The target is an Hpt domain-containing protein from Succinimonas.

Target sequence: MNNIDNINKKYIDETVGITGAEPFTAALGLFRTQVSEYIASCRTYFRKGEYEEAGRELHKIKGAASSIGLSRLAVKAKEMELSLLEKRENYPFDPEIAAFNELVVQDEATLGQYLKSFPE

Starting binder sequence: SLESELSEEEREFLKIYFFYFLVYRIFAGQVSDEEIEKIFLERARDAKRREIAKEVLKIFLEGPDDLFEIFERILEVIERR

In silico complex, binder last:
């Protein structure tokens, strides 16, 4: 199993070399809560039949994940955005979100553990 | 390289503004100047500091792919102010 492939190691290494790991560690603490907010908003829009707005919430998740190097989450969020916009009312919202949340738990742990490998 | 040429003060400055960038991206650009200052720096509420932060975030959002070039542009903004 190669959990490190789920994060953008090159981006993180290059940036930590300049700024240290502290910005990533602090930002990771904000990410989990803010993604939950975006998912809640996405669900509200989806239930109202506002699929473009629901897709924009998934796009925000993609941007947040990319910025801290959670590359698998960013790819998955983009795939979900496109699928939701294509399928609209037929998008399997609850199963997709449940699967995404499992990836969030895994990749946050991977990034958190990786960040601890840098000296302070 | 740029990494090896930076002073400790320059590294600390880039650390601060890179954290602002991450917050800006996580909150989808909807973070107020007050929230940025609260999250990262709880010092003087300085209008020049807020303007620098906005210019720096603009560089992060629209700038080149090369992180070293981005940081050099940030340092130029700081030197002008």
């Amino acid at each position: 199993m190669n959990n490190i492939d789920n994060i953008n190691k090159k981006y993180i290494d290059e940036t930590v070399g300049i700024t240290g790991a502290e910005p990533f560690t602090a930002a990771l603490g904000l990410f989990r809560t803010q993604v939950s907010e975006y998912i809640a908003s996405c669900r509200t829009y989806f239930r109202k039949g506002e699929y473009e707005e629901a897709g924009r919430e998934l796009h925000k998740i993609k941007g947040a994940a990319s910025s801290i190097g959670l590359s698998r989450l960013a790819v998955k969020a983009k795939e979900m955005e496109l699928s939701l916009l294509e399928k609209r009312e037929n998008y399997p919202f609850d199963p997709e979100i449940a699967a995404f949340n499992e990836l969030v738990v895994q990749d946050e742990a991977t990034l958190g553990q990786y960040l601890k490998s840098f000296p302070e | 390289s740029l990494e090896s040429e930076l002073s400790e003060e320059e590294r600390e400055f880039l650390k601060i503004y890179f954290f602002y960038f991450l917050v800006y991206r996580i909150f989808a650009g909807q973070v107020s100047d007050e929230e940025i200052e609260k999250i990262f720096l709880e010092r003087a509420r300085d209008a020049k500091r807020r303007e620098i932060a906005k210019e720096v975030l603009k560089i992060f959002l629209e700038g080149p792919d090369d992180l070293f070039e981005i940081f050099e542009r940030i340092l130029e903004v700081i030197e002008r102010r």

All structures and effects on binding described here were computed, and none was measured.

## Round 1

L14K+R25H+I26Q was expected to reduce affinity sharply. In the starting binder's first helix, L14 had touched target I18, R25 had hydrogen-bonded to the backbone of target G63, and I26 had rested against target A27, F31 and Q34. The variant could not be placed reliably. Making two hydrophobic side chains polar may have hurt, but no mutation could be blamed individually.

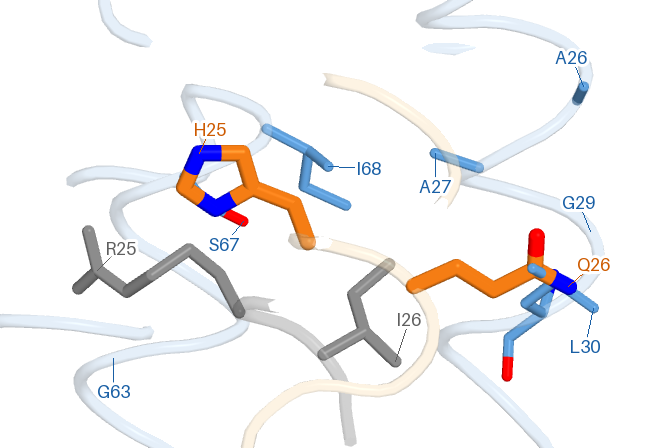
I26Q and R25H overlaid on the earlier pose near target A27, L30, G63 and S67, with old side chains gray, new ones orange and target residues blue. In every panel, a dashed line is a polar contact in that particular model; the text goes by what most predictions agree on, which may be fewer bonds.

## Round 2

E72H left predicted affinity about the same. Neither side chain at this fourth-helix position kept a steady contact with the target, which probably explains the indifference. The starting design remained the running best.

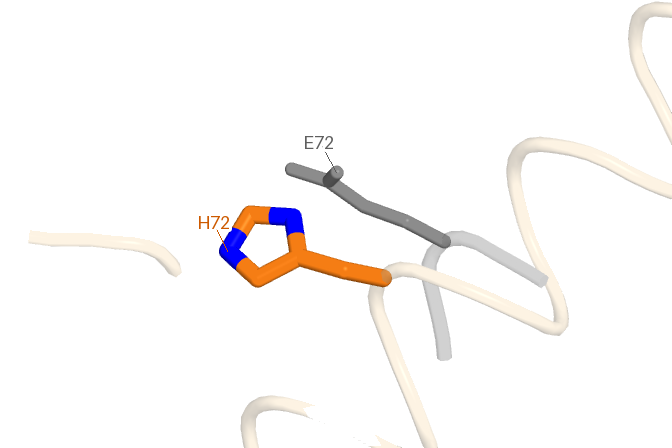
E72H, with no target residue near enough to draw.

## Round 3

With E3D+K15R+A28L, the modelled interaction got weaker. Binder K15 had formed a salt bridge with target E22; arginine lost it, although it hydrogen-bonded to the backbone of target T19. In the loops, the shorter D3 gave up target I18, and L28 only grazed target Y38 and K60, where alanine had sat against K60. Any of these changes could have contributed.

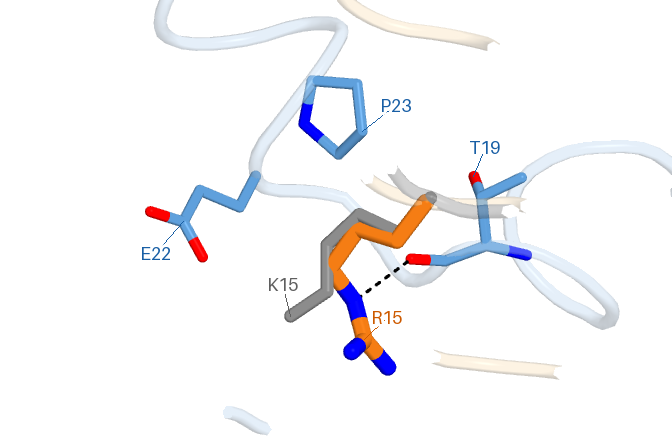
K15R beside target T19, E22 and P23.

## Round 4

F27A brought a large predicted loss. Binder F27, at the end of the first helix, had lain against target Q34, and without the ring no dependable pose emerged. A methyl group presumably offered too little surface to support this end of the interface.

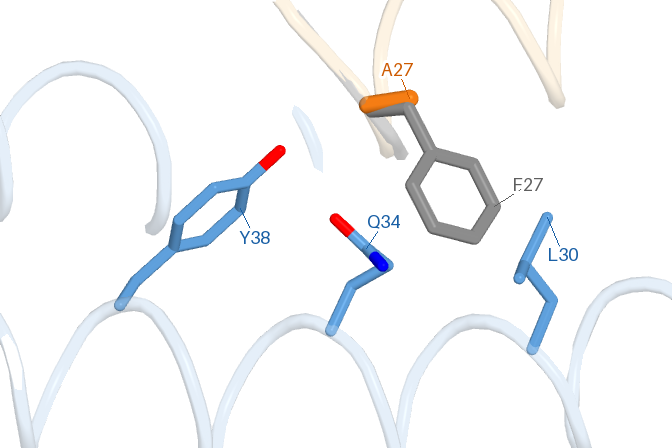
F27A with target L30, Q34 and Y38.

## Round 5

I26H made the binder far less likely to bind, by the model. Isoleucine had fitted against target A27, F31 and Q34, with its backbone hydrogen-bonded to target Y38. Histidine left the pose uncertain, suggesting that a flat, polar ring was a poor substitute for a branched hydrocarbon on this largely nonpolar patch.

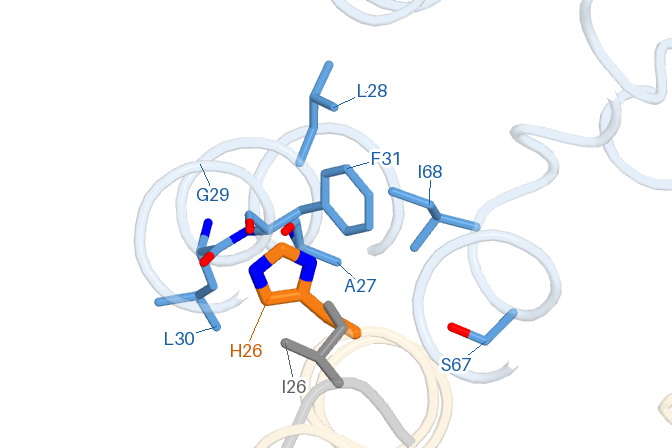
I26H overlaid on the earlier pose near target A27, L30, F31 and I68.

## Round 6

R11W was predicted to destabilize the complex severely. From the first helix, binder R11 had hydrogen-bonded to the backbone of target G17 and I18; the variant had no trustworthy pose. Tryptophan's rigid bulk may have fitted badly where a long, flexible side chain had reached.

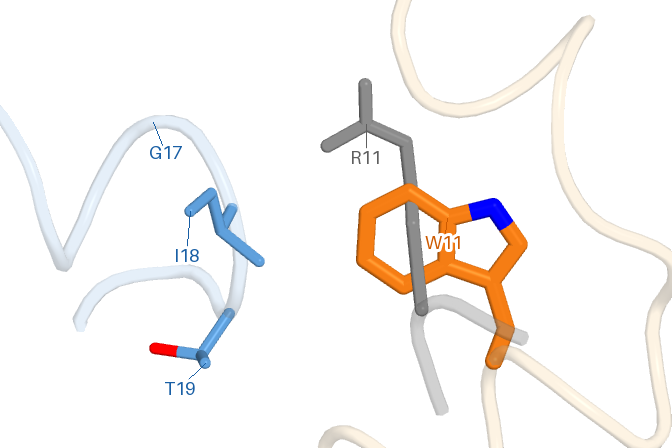
R11W overlaid on the earlier pose beside target G17, I18 and T19.

## Round 7

K15G+L67P+E72H was expected to enhance affinity and became the running best. Binder position 15 lost its salt bridge with target E22. In the fourth helix, P67 met target Y11 and S67, where leucine had met T15, and H72 brushed target E14.

Elsewhere, binder F18 traded target T19 for Y11, binder L22 gained target F24, and binder F68 gained target K10, while R11 lost its hydrogen bonds. The binder seemed to have settled differently, with new packing outweighing lost polar contacts. E72H alone had been neutral, but the credit could not be apportioned.

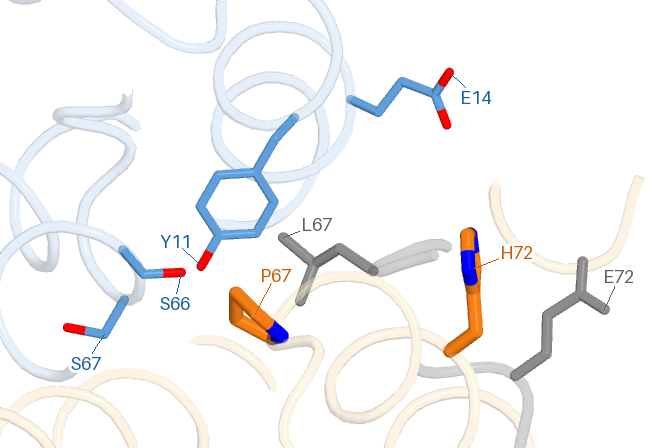
L67P and E72H near target Y11, E14, S66 and S67, with the old binder overlaid on the new pose.

## Round 8

The modelled interaction got much weaker with L22W+I26R+F27M. Binder L22 had nestled among target F24, A27, S67 and I68, with I26 and F27 continuing the hydrophobic face toward target Q34. No reliable pose remained. Crowding by tryptophan, a buried arginine charge and the missing phenyl ring were all plausible causes.

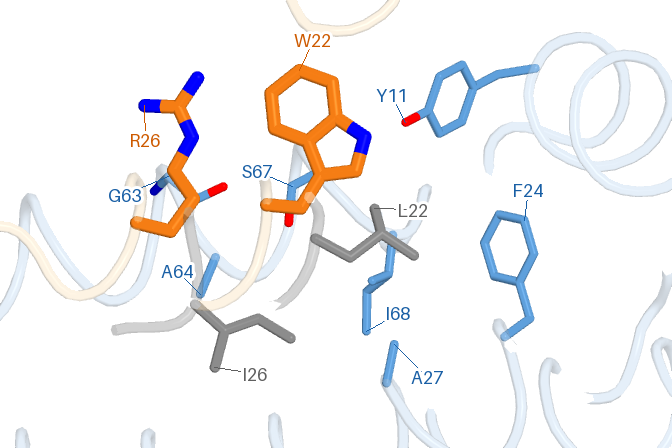
I26R and L22W among target F24, A27, A64, S67 and I68.

## Round 9

F27A, now made in the new running best, was expected to reduce affinity. The ring's packing against target L30 and Q34 disappeared. The alanine backbone hydrogen-bonded to target Y38, binder V23 reached target L30, and binder Q30 hydrogen-bonded to target Q34. These substitutes apparently fell short, though the penalty was milder than in round 4.

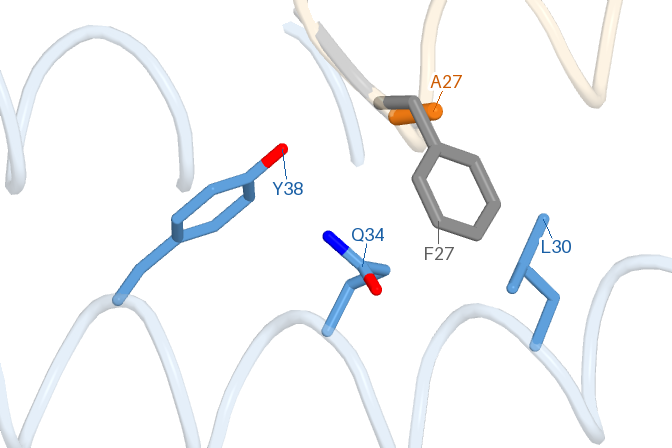
F27A beside target L30, Q34 and Y38.

## Round 10

A large predicted loss followed F68R. Binder F68 had lain against target K10, Y11 and E14, whereas arginine only skimmed E14. Binder L22 also lost target F24, and binder P67 lost target S67, despite new contacts around target G17 and I18. In this background, the ring probably helped seat the fourth helix.

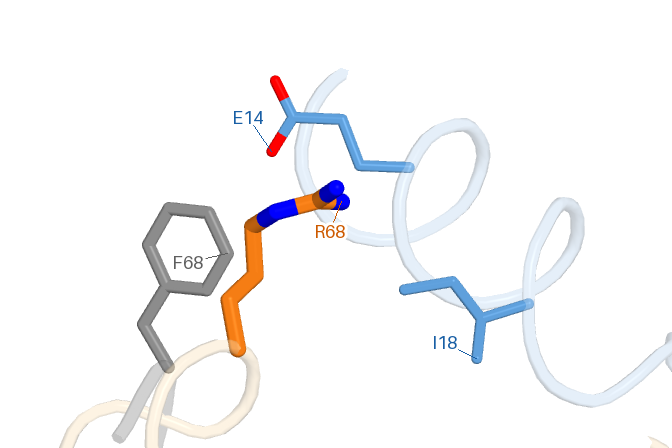
F68R near target E14 and I18, with the old binder overlaid on the new pose.

## Round 11

E3S was predicted to stabilize the complex and was carried forward. Binder E3, in the N-terminal loop, had placed its negative charge close to target E14. Serine still touched target I18 but carried no charge, so relief of repulsion was the likely explanation.

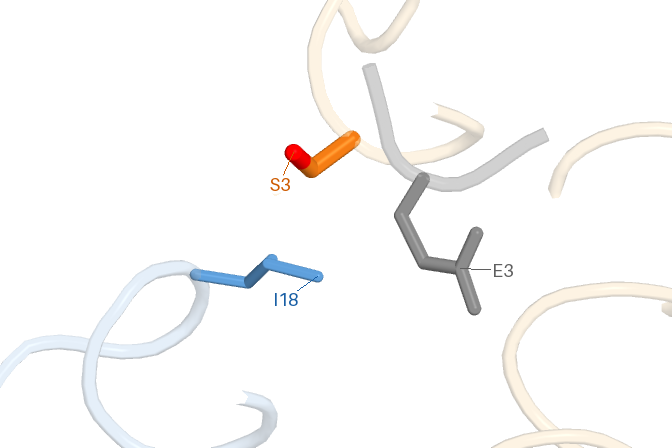
E3S beside target I18.

## Round 12

F60I gave a predicted gain and joined the running best. Neither side chain at this position in the binder's third helix steadily touched the target, and a salt bridge between binder D65 and target K62 was lost. The contacts did not explain the result.

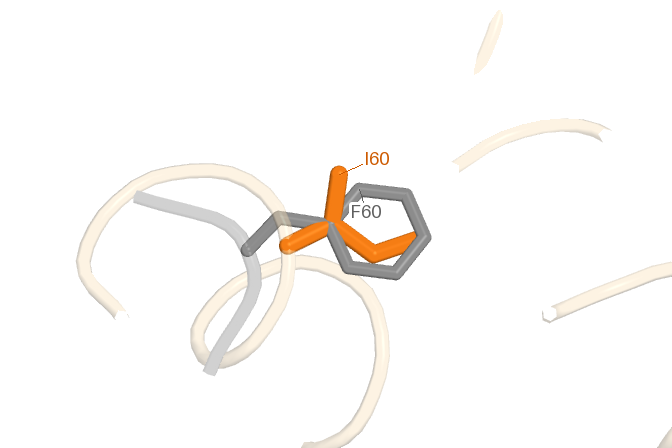
F60I, with no target residue close enough to show.

## Round 13

D46N made no appreciable difference to predicted affinity and was not kept. This binder loop position had no lasting target contact with or without its charge. Binder R11 regained a hydrogen bond to the backbone of target I18, without evident benefit.

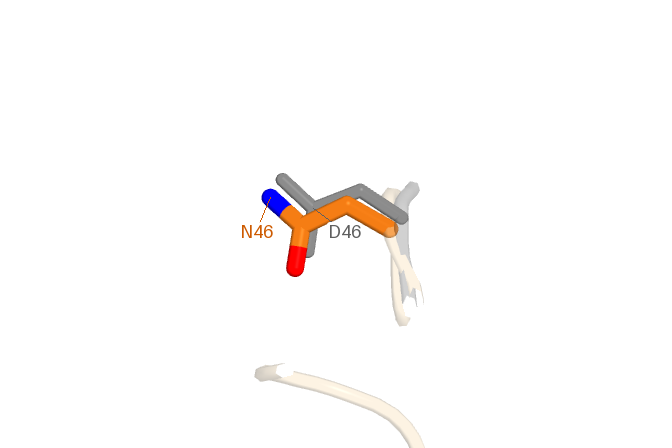
D46N, with no target residue within drawing range.

## Round 14

L22A+A28G+F40I was predicted to destabilize the complex greatly. Binder L22 had packed against target F24, A27 and S67, but alanine made only glancing contacts. G28 lost target K60, while position 40, in the second helix, remained out of steady contact. Binder L14, F18 and F19 each lost a partner too, suggesting that the first helix sat less snugly despite some new contacts.

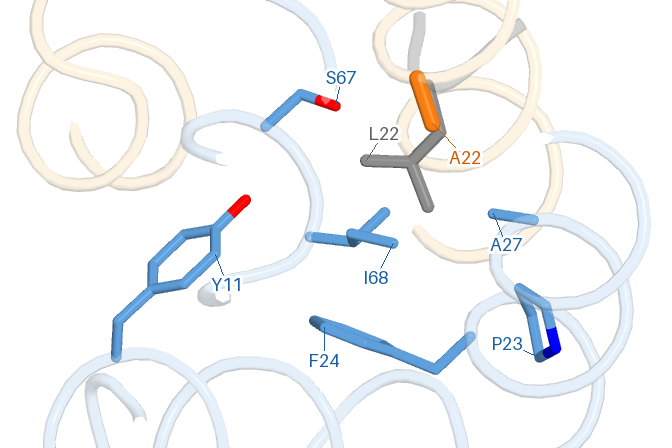
L22A near target F24, A27, S67 and I68.

## Round 15

L22A alone left the binder less likely to bind, by the model. Alanine again lost target F24 and scarcely reached target A27, S67 and I68. Binder F18 shifted from target Y11 to P23, and binder L14 lost target T19. Leucine's length seemed necessary to fill this space, although the smaller penalty implied that the other mutations had also mattered in round 14.

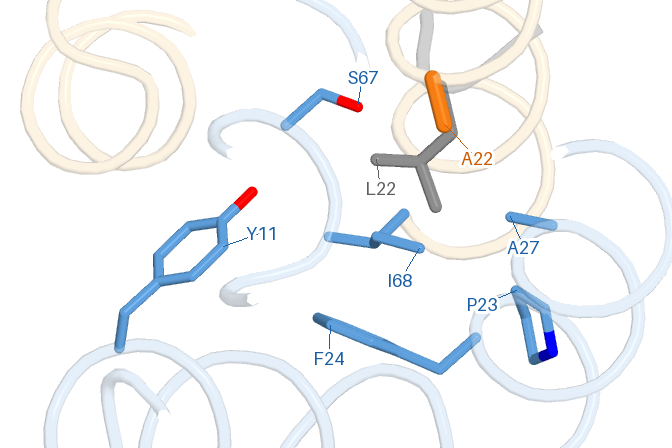
L22A on its own, with target F24, A27, S67 and I68.

## Round 16

With R11K+F68R+L75V, the modelled interaction was essentially unchanged, and the running best stood. Binder K11 grazed target I18 as arginine had, and V75 lost leucine's faint contact with it. This time binder R68 packed against target Y11 and E14 and formed a salt bridge with E14, despite the like charge of target K10 nearby. That fit may explain the contrast with round 10, though which background difference allowed it was unclear.

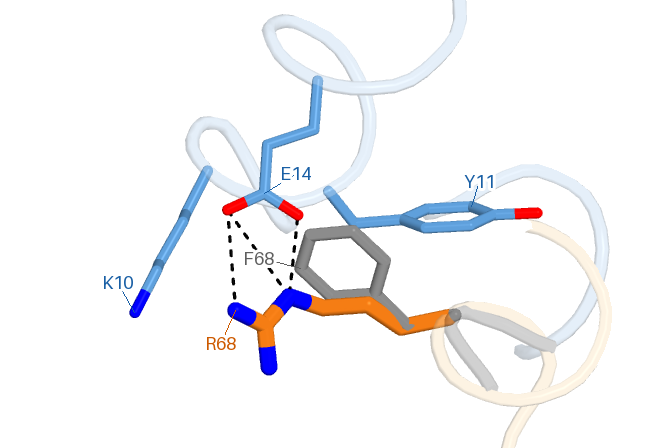
F68R beside target K10, Y11 and E14.

## Round 17

For A28G, the prediction was reduced affinity. Binder A28, in the loop after the first helix, had rested on target K60; glycine instead made a backbone hydrogen bond to target Y38. Losing the methyl contact, perhaps along with added loop flexibility, seemed to cost more than the bond returned.

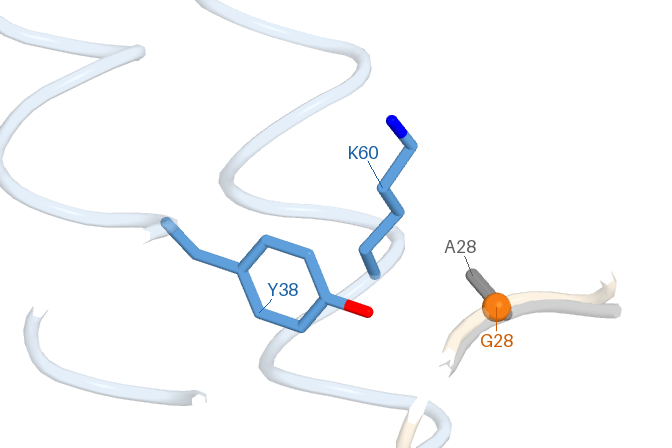
A28G near target Y38 and K60.

## Round 18

F18Q weakened the modelled interaction. Binder F18, midway along the first helix, had packed against target Y11, T15 and F24. Glutamine retained F24 and hydrogen-bonded to Y11 but lost T15. A polar bond apparently could not replace a broad nonpolar surface between aromatic neighbours.

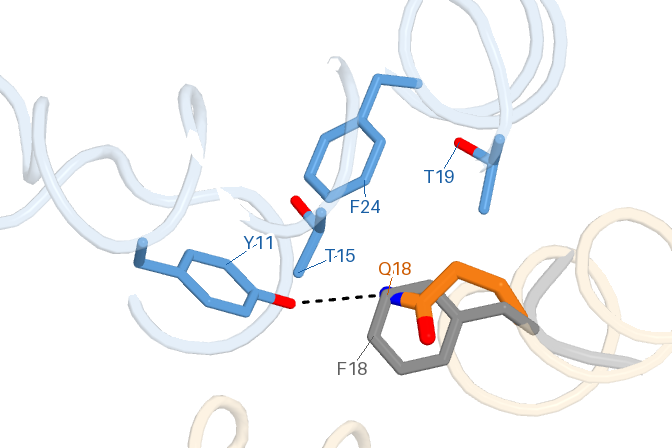
F18Q among target Y11, T15, T19 and F24.

## Round 19

L6I+F18G+F27N made binding much less likely, by the model, and yielded no credible pose. Binder L6, in the N-terminal loop, had only brushed target I18, whereas F18 and F27 had packed against opposite ends of the site. Removing both rings was the probable cause, given the earlier single mutations at those positions.

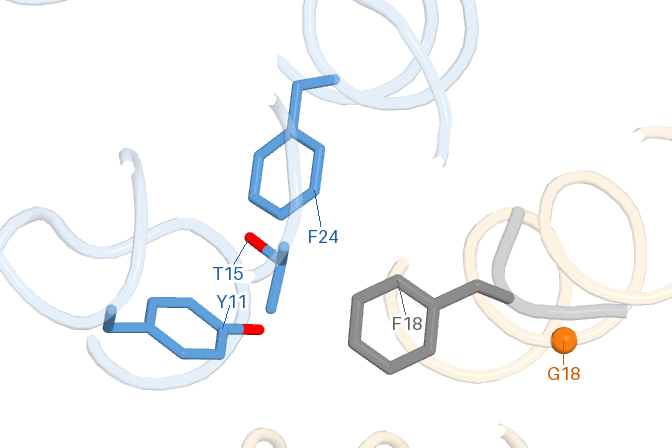
F18G overlaid on the earlier pose near target Y11, T15 and F24.

## What the target wants

The best design came from round 12 and carried E3S+K15G+F60I+L67P+E72H. It showed a large predicted gain over the start, with a confidently modelled interface.

Final binder sequence: SLSSELSEEEREFLGIYFFYFLVYRIFAGQVSDEEIEKIFLERARDAKRREIAKEVLKIILEGPDDPFEIFHRILEVIERR

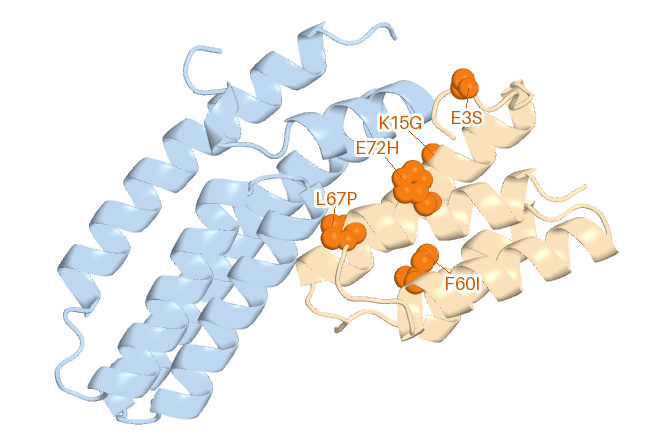
The final complex, with the target pale blue, the binder pale orange and side chains that differ from the start as orange spheres.

The predictions favored a hydrophobic face on the binder's first helix: an aromatic ring at 18 against target Y11, T15 and F24, leucine at 22 against target F24, A27 and S67, isoleucine at 26 against target A27, L30, F31, Q34 and A64, and another ring at 27 against target Q34. Alanine at 28 was preferred beside target K60. Binder L14, F19 and R25 completed this surface but were never changed individually.

On the fourth helix, binder P67, F68 and F71 covered target K10, Y11, E14, T15, I18 and S67. Phenylalanine was the safer choice at 68, since arginine was tolerated only in a variant where it paired with target E14. Neutral serine was favored over glutamate at binder position 3, and isoleucine at 60 for reasons that remained unclear.

The predictions argued against shrinking binder positions 22, 27 or 28, placing polar side chains at 18 or 26, putting tryptophan at 11, or bringing negative charge near target E14. New hydrogen bonds generally did not make up for lost hydrophobic packing.